User: My target is a DUF3830 domain-containing protein from Bacillaceae, possibly just one domain of it. Where does my 88-residue minibinder sit?

Target: MKRIRFRFEGGGEVSATLLEEKAPLTCEKIWNALPLESIVTQSRWSGRELNFTYNEQDLPTRENQTIYTSLGEVCYWRDWNWEEEGTLPQALAIYYGAELARSHKGSEPVNVIAQVDYPEFDKLVQIGERIWLEGKEKIYIEKLES

Starting binder: HKMNKKQTKKLLKIADLYEKYWSDPKRDPKFLQKAFDLLQNLIDDPDLNAKIKLLLEDALEIMKMVKSVETARNLIGNMRRLARRFAE

Predicted complex (target, then binder):
Amino acid sequence: MKRIRFRFEGGGEVSATLLEEKAPLTCEKIWNALPLESIVTQSRWSGRELNFTYNEQDLPTRENQTIYTSLGEVCYWRDWNWEEEGTLPQALAIYYGAELARSHKGSEPVNVIAQVDYPEFDKLVQIGERIWLEGKEKIYIEKLES
Amino acid sequence: HKMNKKQTKKLLKIADLYEKYWSDPKRDPKFLQKAFDLLQNLIDDPDLNAKIKLLLEDALEIMKMVKSVETARNLIGNMRRLARRFAE
């Protein structure tokens, strides 16, 4: 199974396994875009969510969607009902708690595409709480070699 | 990183004004404008901790983007938690 690493410039890293059976197209598109460098924020409106910009043009369809996320789930979101001119908003997210997924427009479905390793859940929570307090920082997303 | 009592009360008042806007069926723009003006005043306070200033600048941008009462409720809760966390 394909694995990825999230490295946080302010400290810490977590690893996740791609959910290739449940979200094959989204996983393939994300995998082929790696490595990525982005800015991660605590979203403030989706609860315990770390959110970072994803700007790839090869857009996945709806896959393995939920509006209820759990600790350790990595999700892909875009504005599924975008009718405006300009650039379609997209993001990746790592949830460090159970939440209802939201955008600025309210409840939104997300594609669940990876699961952070269970032994790293406490570390993920600490990283999320640090970013909630300290503000945005760089994040690196990379293929994890075995 | 801490806010003094005056700054803390101001952030709580900002959250209350933002909540009044989103709770008002008429969406009276005066509550929204008052919330934004007071938040800018807090951001511009020369005694405000520099890290907290950055967090509040980000919060102001977020508040301007919100288009749903459901999303606003979570942001209001987040503002109140920040106020309590940074209180003296």

Reply: The site is mostly loops and spans three target stretches: T41 to S46, R102 to S107, and W132 to K136. The binder meets them with helix 3, helix 4 and the connecting loop. All structures and binding outcomes here are computed, not measured.

User: What does T71V do?

Reply: It is predicted to weaken binding, so the starting design stays. On binder helix 4, T71 rests against target W45 and H104 and hydrogen-bonds to the backbone of S103 and G106. Valine keeps the packing but has no hydroxyl, and nearby binder contacts with target W45 and K105 also disappear. This spot probably prefers a polar group.

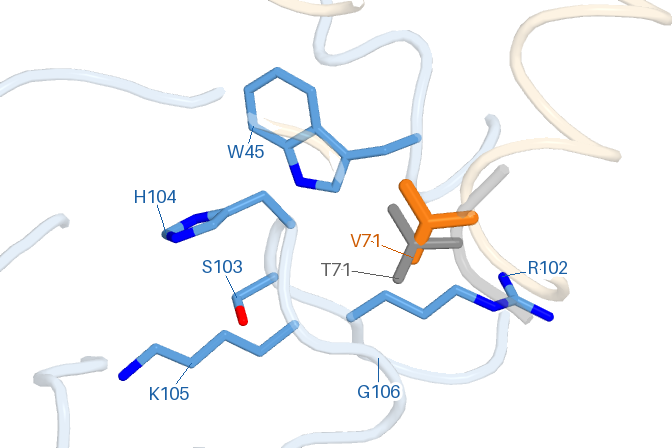
T71V beside target W45 and R102 to G106, with the old side chain gray, the new one orange and target residues blue. In every panel, a dashed line is a polar contact in that particular model; the description keeps to bonds found in a majority of the models.

User: And L54N?

Reply: L54N is predicted to strengthen binding and gives the best design so far. The leucine, on binder helix 3, has no lasting target contact. Asparagine lies against target G135 and hydrogen-bonds to the backbone of E134 and K136. A polar amide plausibly suits this stretch of backbone better than a hydrocarbon.

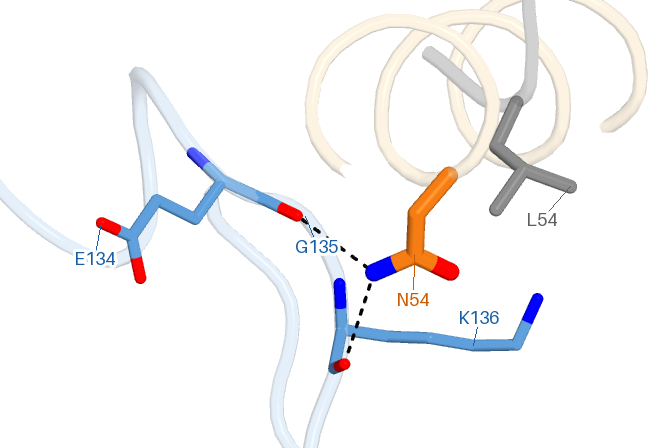
L54N with target E134, G135 and K136.

User: What if N78S is added to that?

Reply: Predicted binding weakens, so asparagine stays. From binder helix 4, N78 leans on target R44 and hydrogen-bonds to W132. Serine only grazes them, apparently too short to span the gap.

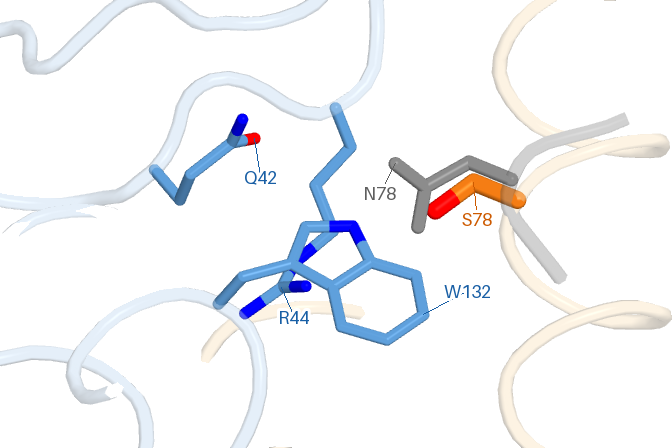
N78S with target Q42, R44 and W132.

User: How does M65L fare?

Reply: Predicted binding is about the same, and methionine is kept. Either side chain on binder helix 3 covers target W45, suggesting that both offer the ring adequate nonpolar surface.

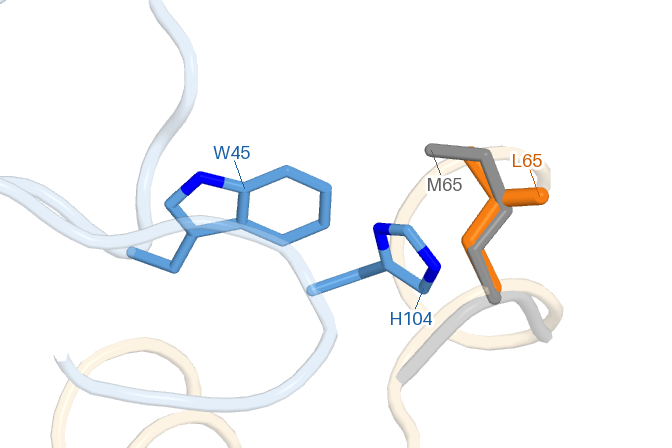
M65L with target W45 and H104.

User: What about L55V?

Reply: It is predicted to strengthen binding greatly, making L54N+L55V the best design so far. Leucine and valine both sit against target L133 and E134 from binder helix 3, while binder N54 gains a hydrogen bond to target K136. The smaller side chain may let the helix settle more comfortably, but the contacts do not explain so large a gain.

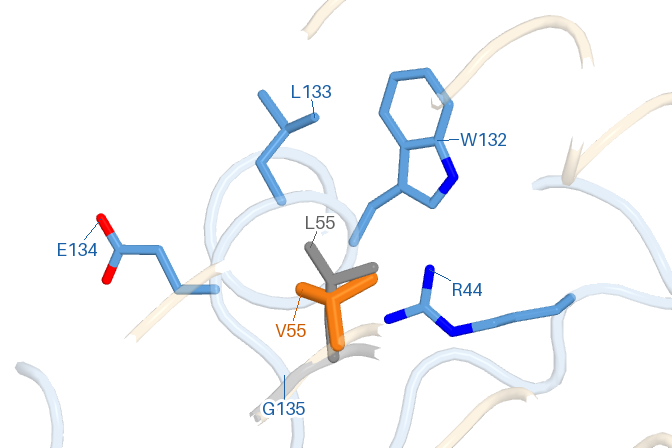
L55V with target R44 and W132 to G135.

User: And D58T on that design?

Reply: This substitution is predicted to weaken binding and is dropped. On binder helix 3, D58 forms a salt bridge with target K136, packs against it and hydrogen-bonds to its backbone. Threonine gives all that up and touches target T41 instead, and binder N54 loses a hydrogen bond to K136. Binder E61 picks up a salt bridge to that lysine, seemingly too little compensation.

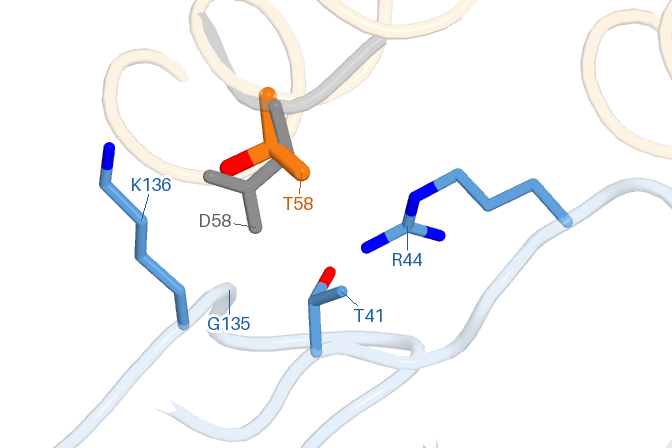
D58T with target T41, R44, G135 and K136.

User: What happens with V66I?

Reply: Binding is predicted to hold steady, so valine remains. In the binder's loop, V66 contacts target W45, whereas isoleucine just brushes H104. Hydrogen bonds from binder T71 and N74 to the target backbone rearrange, and the gains and losses may cancel.

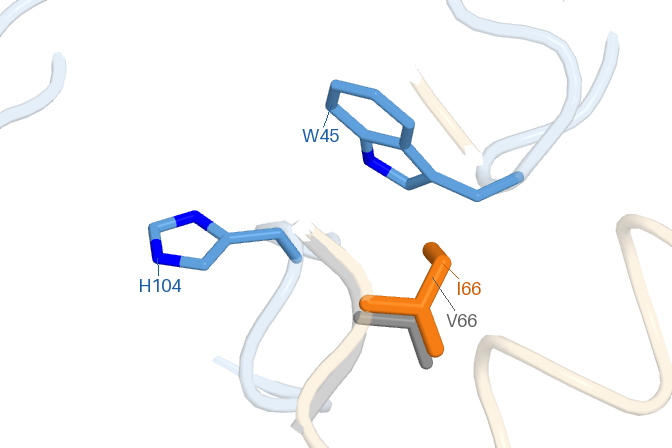
V66I with target W45 and H104.

User: How about K51N?

Reply: The prediction is weaker binding, and lysine stays. K51, on binder helix 3, lies along target E134 and forms a salt bridge with it. The shorter, neutral asparagine hardly reaches that glutamate. Binder N54 also loses contacts with target G135 and K136, and binder H1 its bond to the target L133 backbone. Both charge and reach probably matter here.

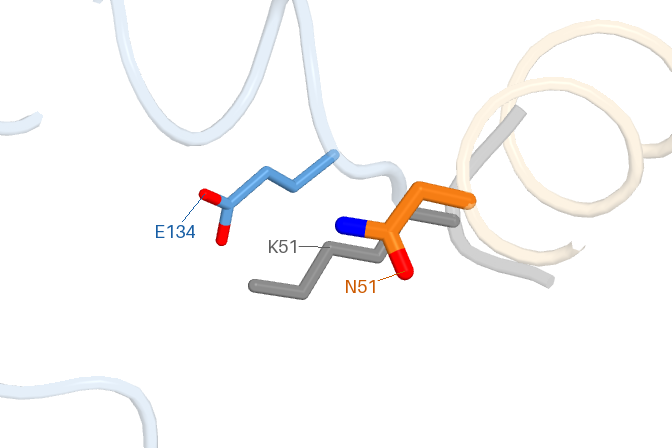
K51N with target E134.

User: What does S68G do?

Reply: It leaves predicted binding essentially unchanged and is not adopted. S68, in the binder's loop, touches target K105 and hydrogen-bonds to its backbone. Glycine makes only glancing contact with H104 and K105, so the serine's bond appears dispensable.

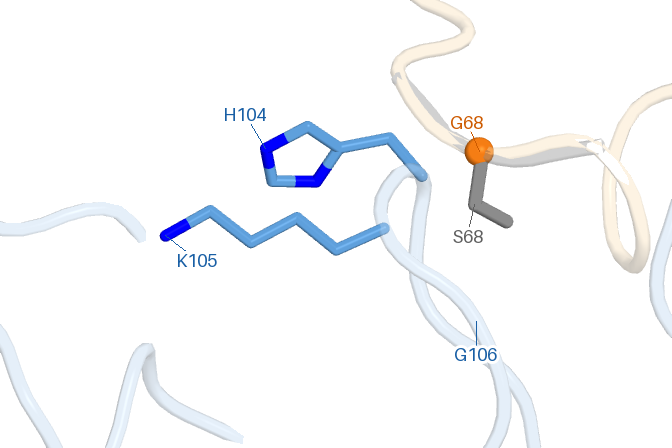
S68G with target H104, K105 and G106.

User: And N74F?

Reply: No real change in binding is predicted, so N74 stays. On binder helix 4, both asparagine and phenylalanine rest against target W45 and R102. There seems to be room for a ring, but no reward for it.

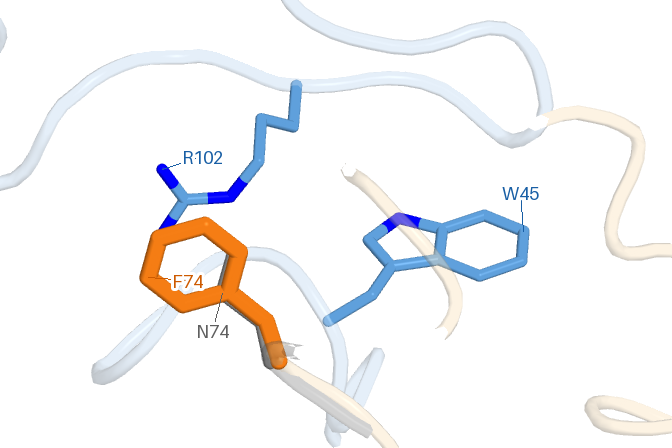
N74F with target W45 and R102.

User: How does L82I compare?

Reply: Its predicted binding is level with the best design so far, which keeps leucine. L82, on binder helix 4, contacts target W132, and isoleucine adds R44. Other contacts shift both ways: binder R85 gains packing against target W132, for example, while binder N78 loses its hydrogen bond to it. This looks like an even trade.

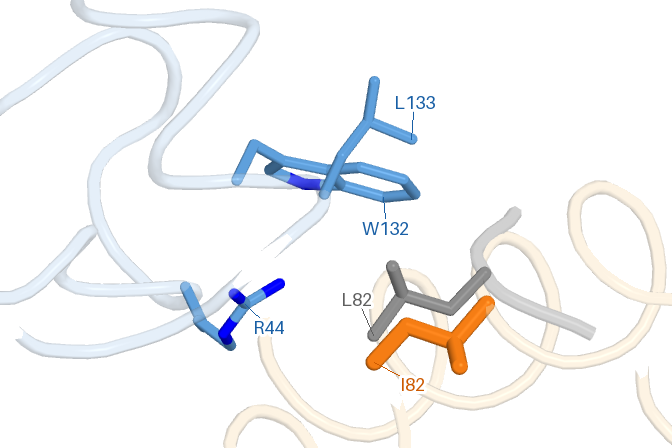
L82I with target R44, W132 and L133.

User: What about E70D?

Reply: Predicted binding hardly moves, and glutamate is retained. From binder helix 4, E70 forms a salt bridge with target R102 and hydrogen-bonds to S107. The shorter aspartate keeps only the salt bridge, which suggests the bonds to S107 add little.

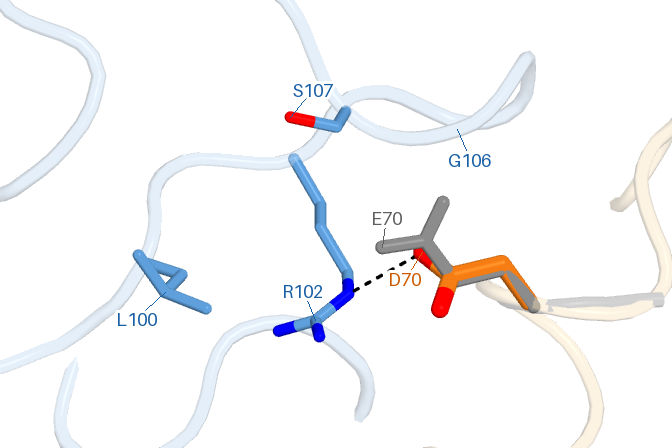
E70D with target L100, R102, G106 and S107.

User: What comes of K67E?

Reply: Binding is predicted to be much the same, so lysine stays. This binder loop residue touches target H104 and shares a backbone-to-backbone hydrogen bond with it. Glutamate preserves both and also touches K105. A main-chain bond needs no particular side chain, which may be why reversing the charge is tolerated.

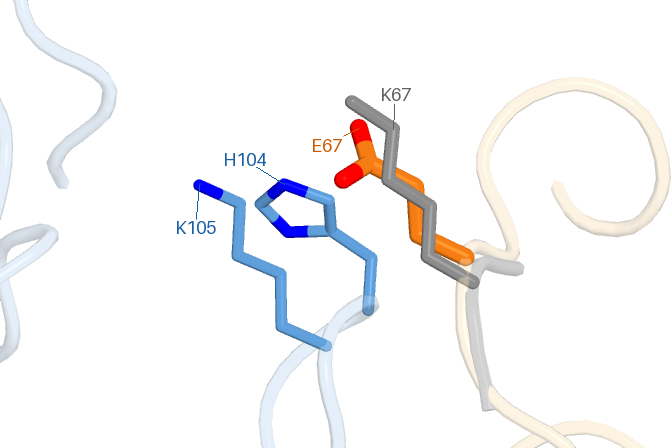
K67E with target H104 and K105.

User: And N74H?

Reply: It makes little difference to predicted binding and is set aside. Like asparagine, histidine on binder helix 4 sits against target W45 and R102, and it adds a hydrogen bond to R102. That bond may only repay the cost of displacing water.

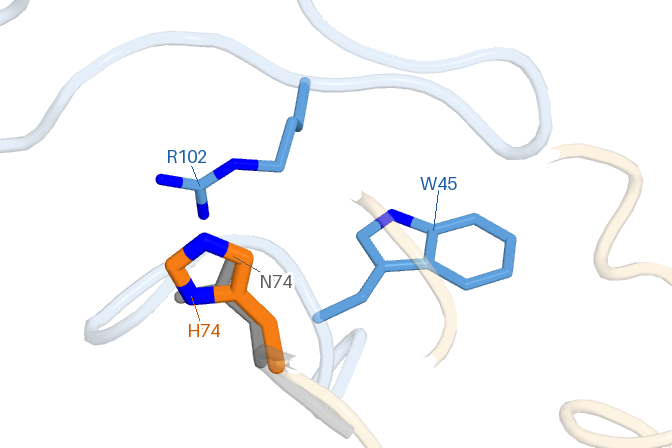
N74H with target W45 and R102.

User: What does N54Q do?

Reply: Predicted binding stays about level, and N54 is kept. On binder helix 3, glutamine still lies against target G135 but lacks asparagine's hydrogen bonds to E134 and K136. The salt bridge to target K136 passes from binder D58 to E61. Asparagine's advantage over leucine may therefore owe more to polarity and fit against G135 than to those particular bonds.

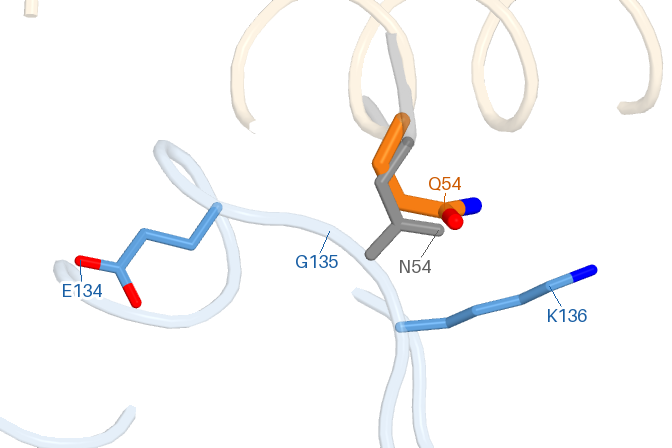
N54Q with target E134, G135 and K136.

User: How does I62Q fare?

Reply: It is predicted to strengthen binding, so the best design so far becomes L54N+L55V+I62Q. Isoleucine on binder helix 3 packs against target R44 and W45. Glutamine does too, while adding hydrogen bonds to T41 and the backbone of Q42 and R44. Binder D58 also gains a bond to target T41, though some contacts with target K136 and W45 are lost nearby. The amide likely satisfies polar groups that isoleucine could only cover.

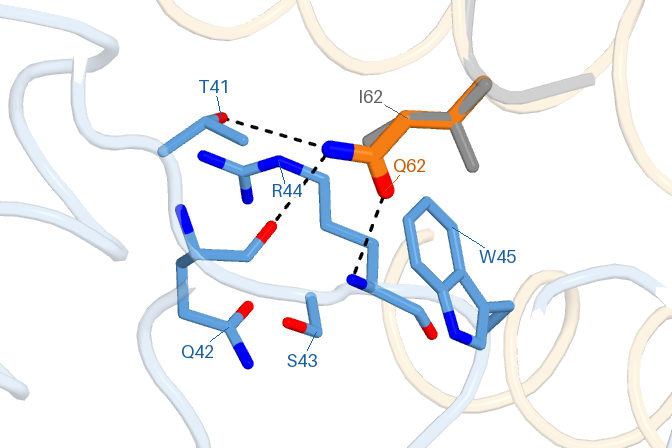
I62Q with target T41 to W45.

User: And T71E on that design?

Reply: The predicted effect on binding is negligible, so threonine stays. Here T71, on binder helix 4, contacts target W45, R102 and H104 and hydrogen-bonds to the H104 backbone. Glutamate keeps the packing, reaches G106 and exchanges that bond for a salt bridge with R102. Unlike valine in the starting design, it supplies a replacement polar contact, which may explain the difference.

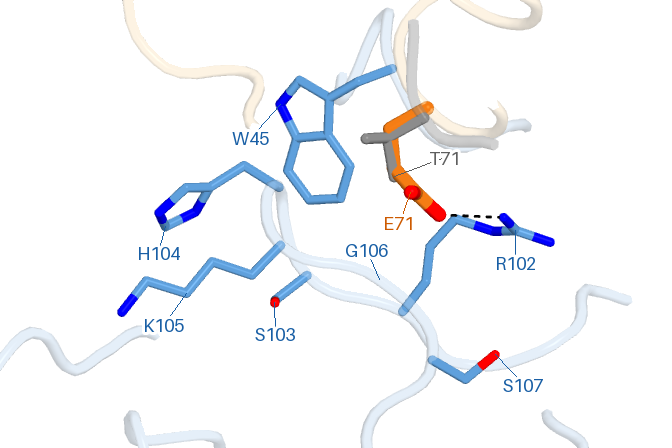
T71E with target W45 and R102 to S107.

User: What about R81E?

Reply: Binding is predicted to be similar, and arginine remains. Both side chains lie against target W132 from binder helix 4, so the contact probably depends on their carbon stems more than their charge.

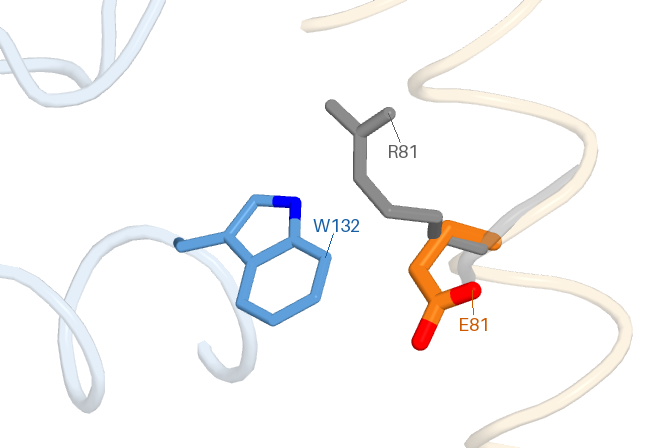
R81E with target W132.

User: Which design is best overall?

Reply: L54N+L55V+I62Q, which is predicted to bind far more strongly than the start and has a confidently modelled interface. All three substitutions lie on binder helix 3.

Its sequence: HKMNKKQTKKLLKIADLYEKYWSDPKRDPKFLQKAFDLLQNLIDDPDLNAKIKNVLEDALEQMKMVKSVETARNLIGNMRRLARRFAE

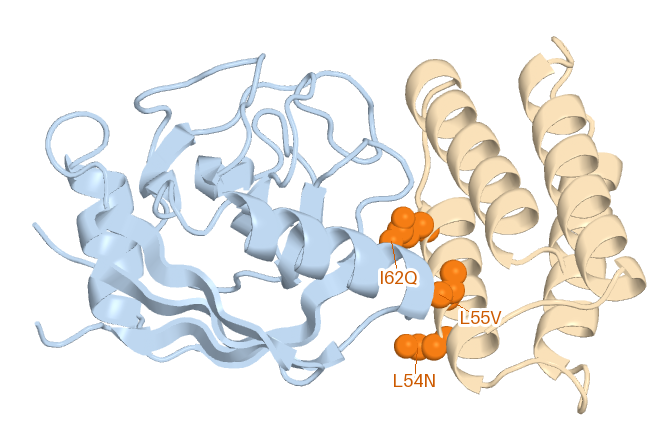
The whole final complex, with the target pale blue, the binder pale orange and the side chains of L54N+L55V+I62Q as orange spheres.

User: So what does this target want from a binder?

Reply: On binder helix 3, the predictions favor a compact valine at 55 against target L133 and E134, with polar residues around it. These are an amide at 54 beside target G135, lysine at 51 for target E134, aspartate at 58 near target K136, and glutamine at 62 to bond with target T41 and the nearby backbone.

On binder helix 4, they favor a polar partner at 71 for the target loop around H104, and asparagine at 78 to reach target R44 and W132. Binder positions 65, 66, 67, 68, 70, 74, 81 and 82 tolerate the substitutions tried, without predicted gain.

The predictions argue against shortening and neutralizing binder K51, removing the charge of D58, shortening N78, or making T71 nonpolar. An extra hydrogen bond or a bigger ring, as at binder position 74, is not enough by itself to strengthen predicted binding.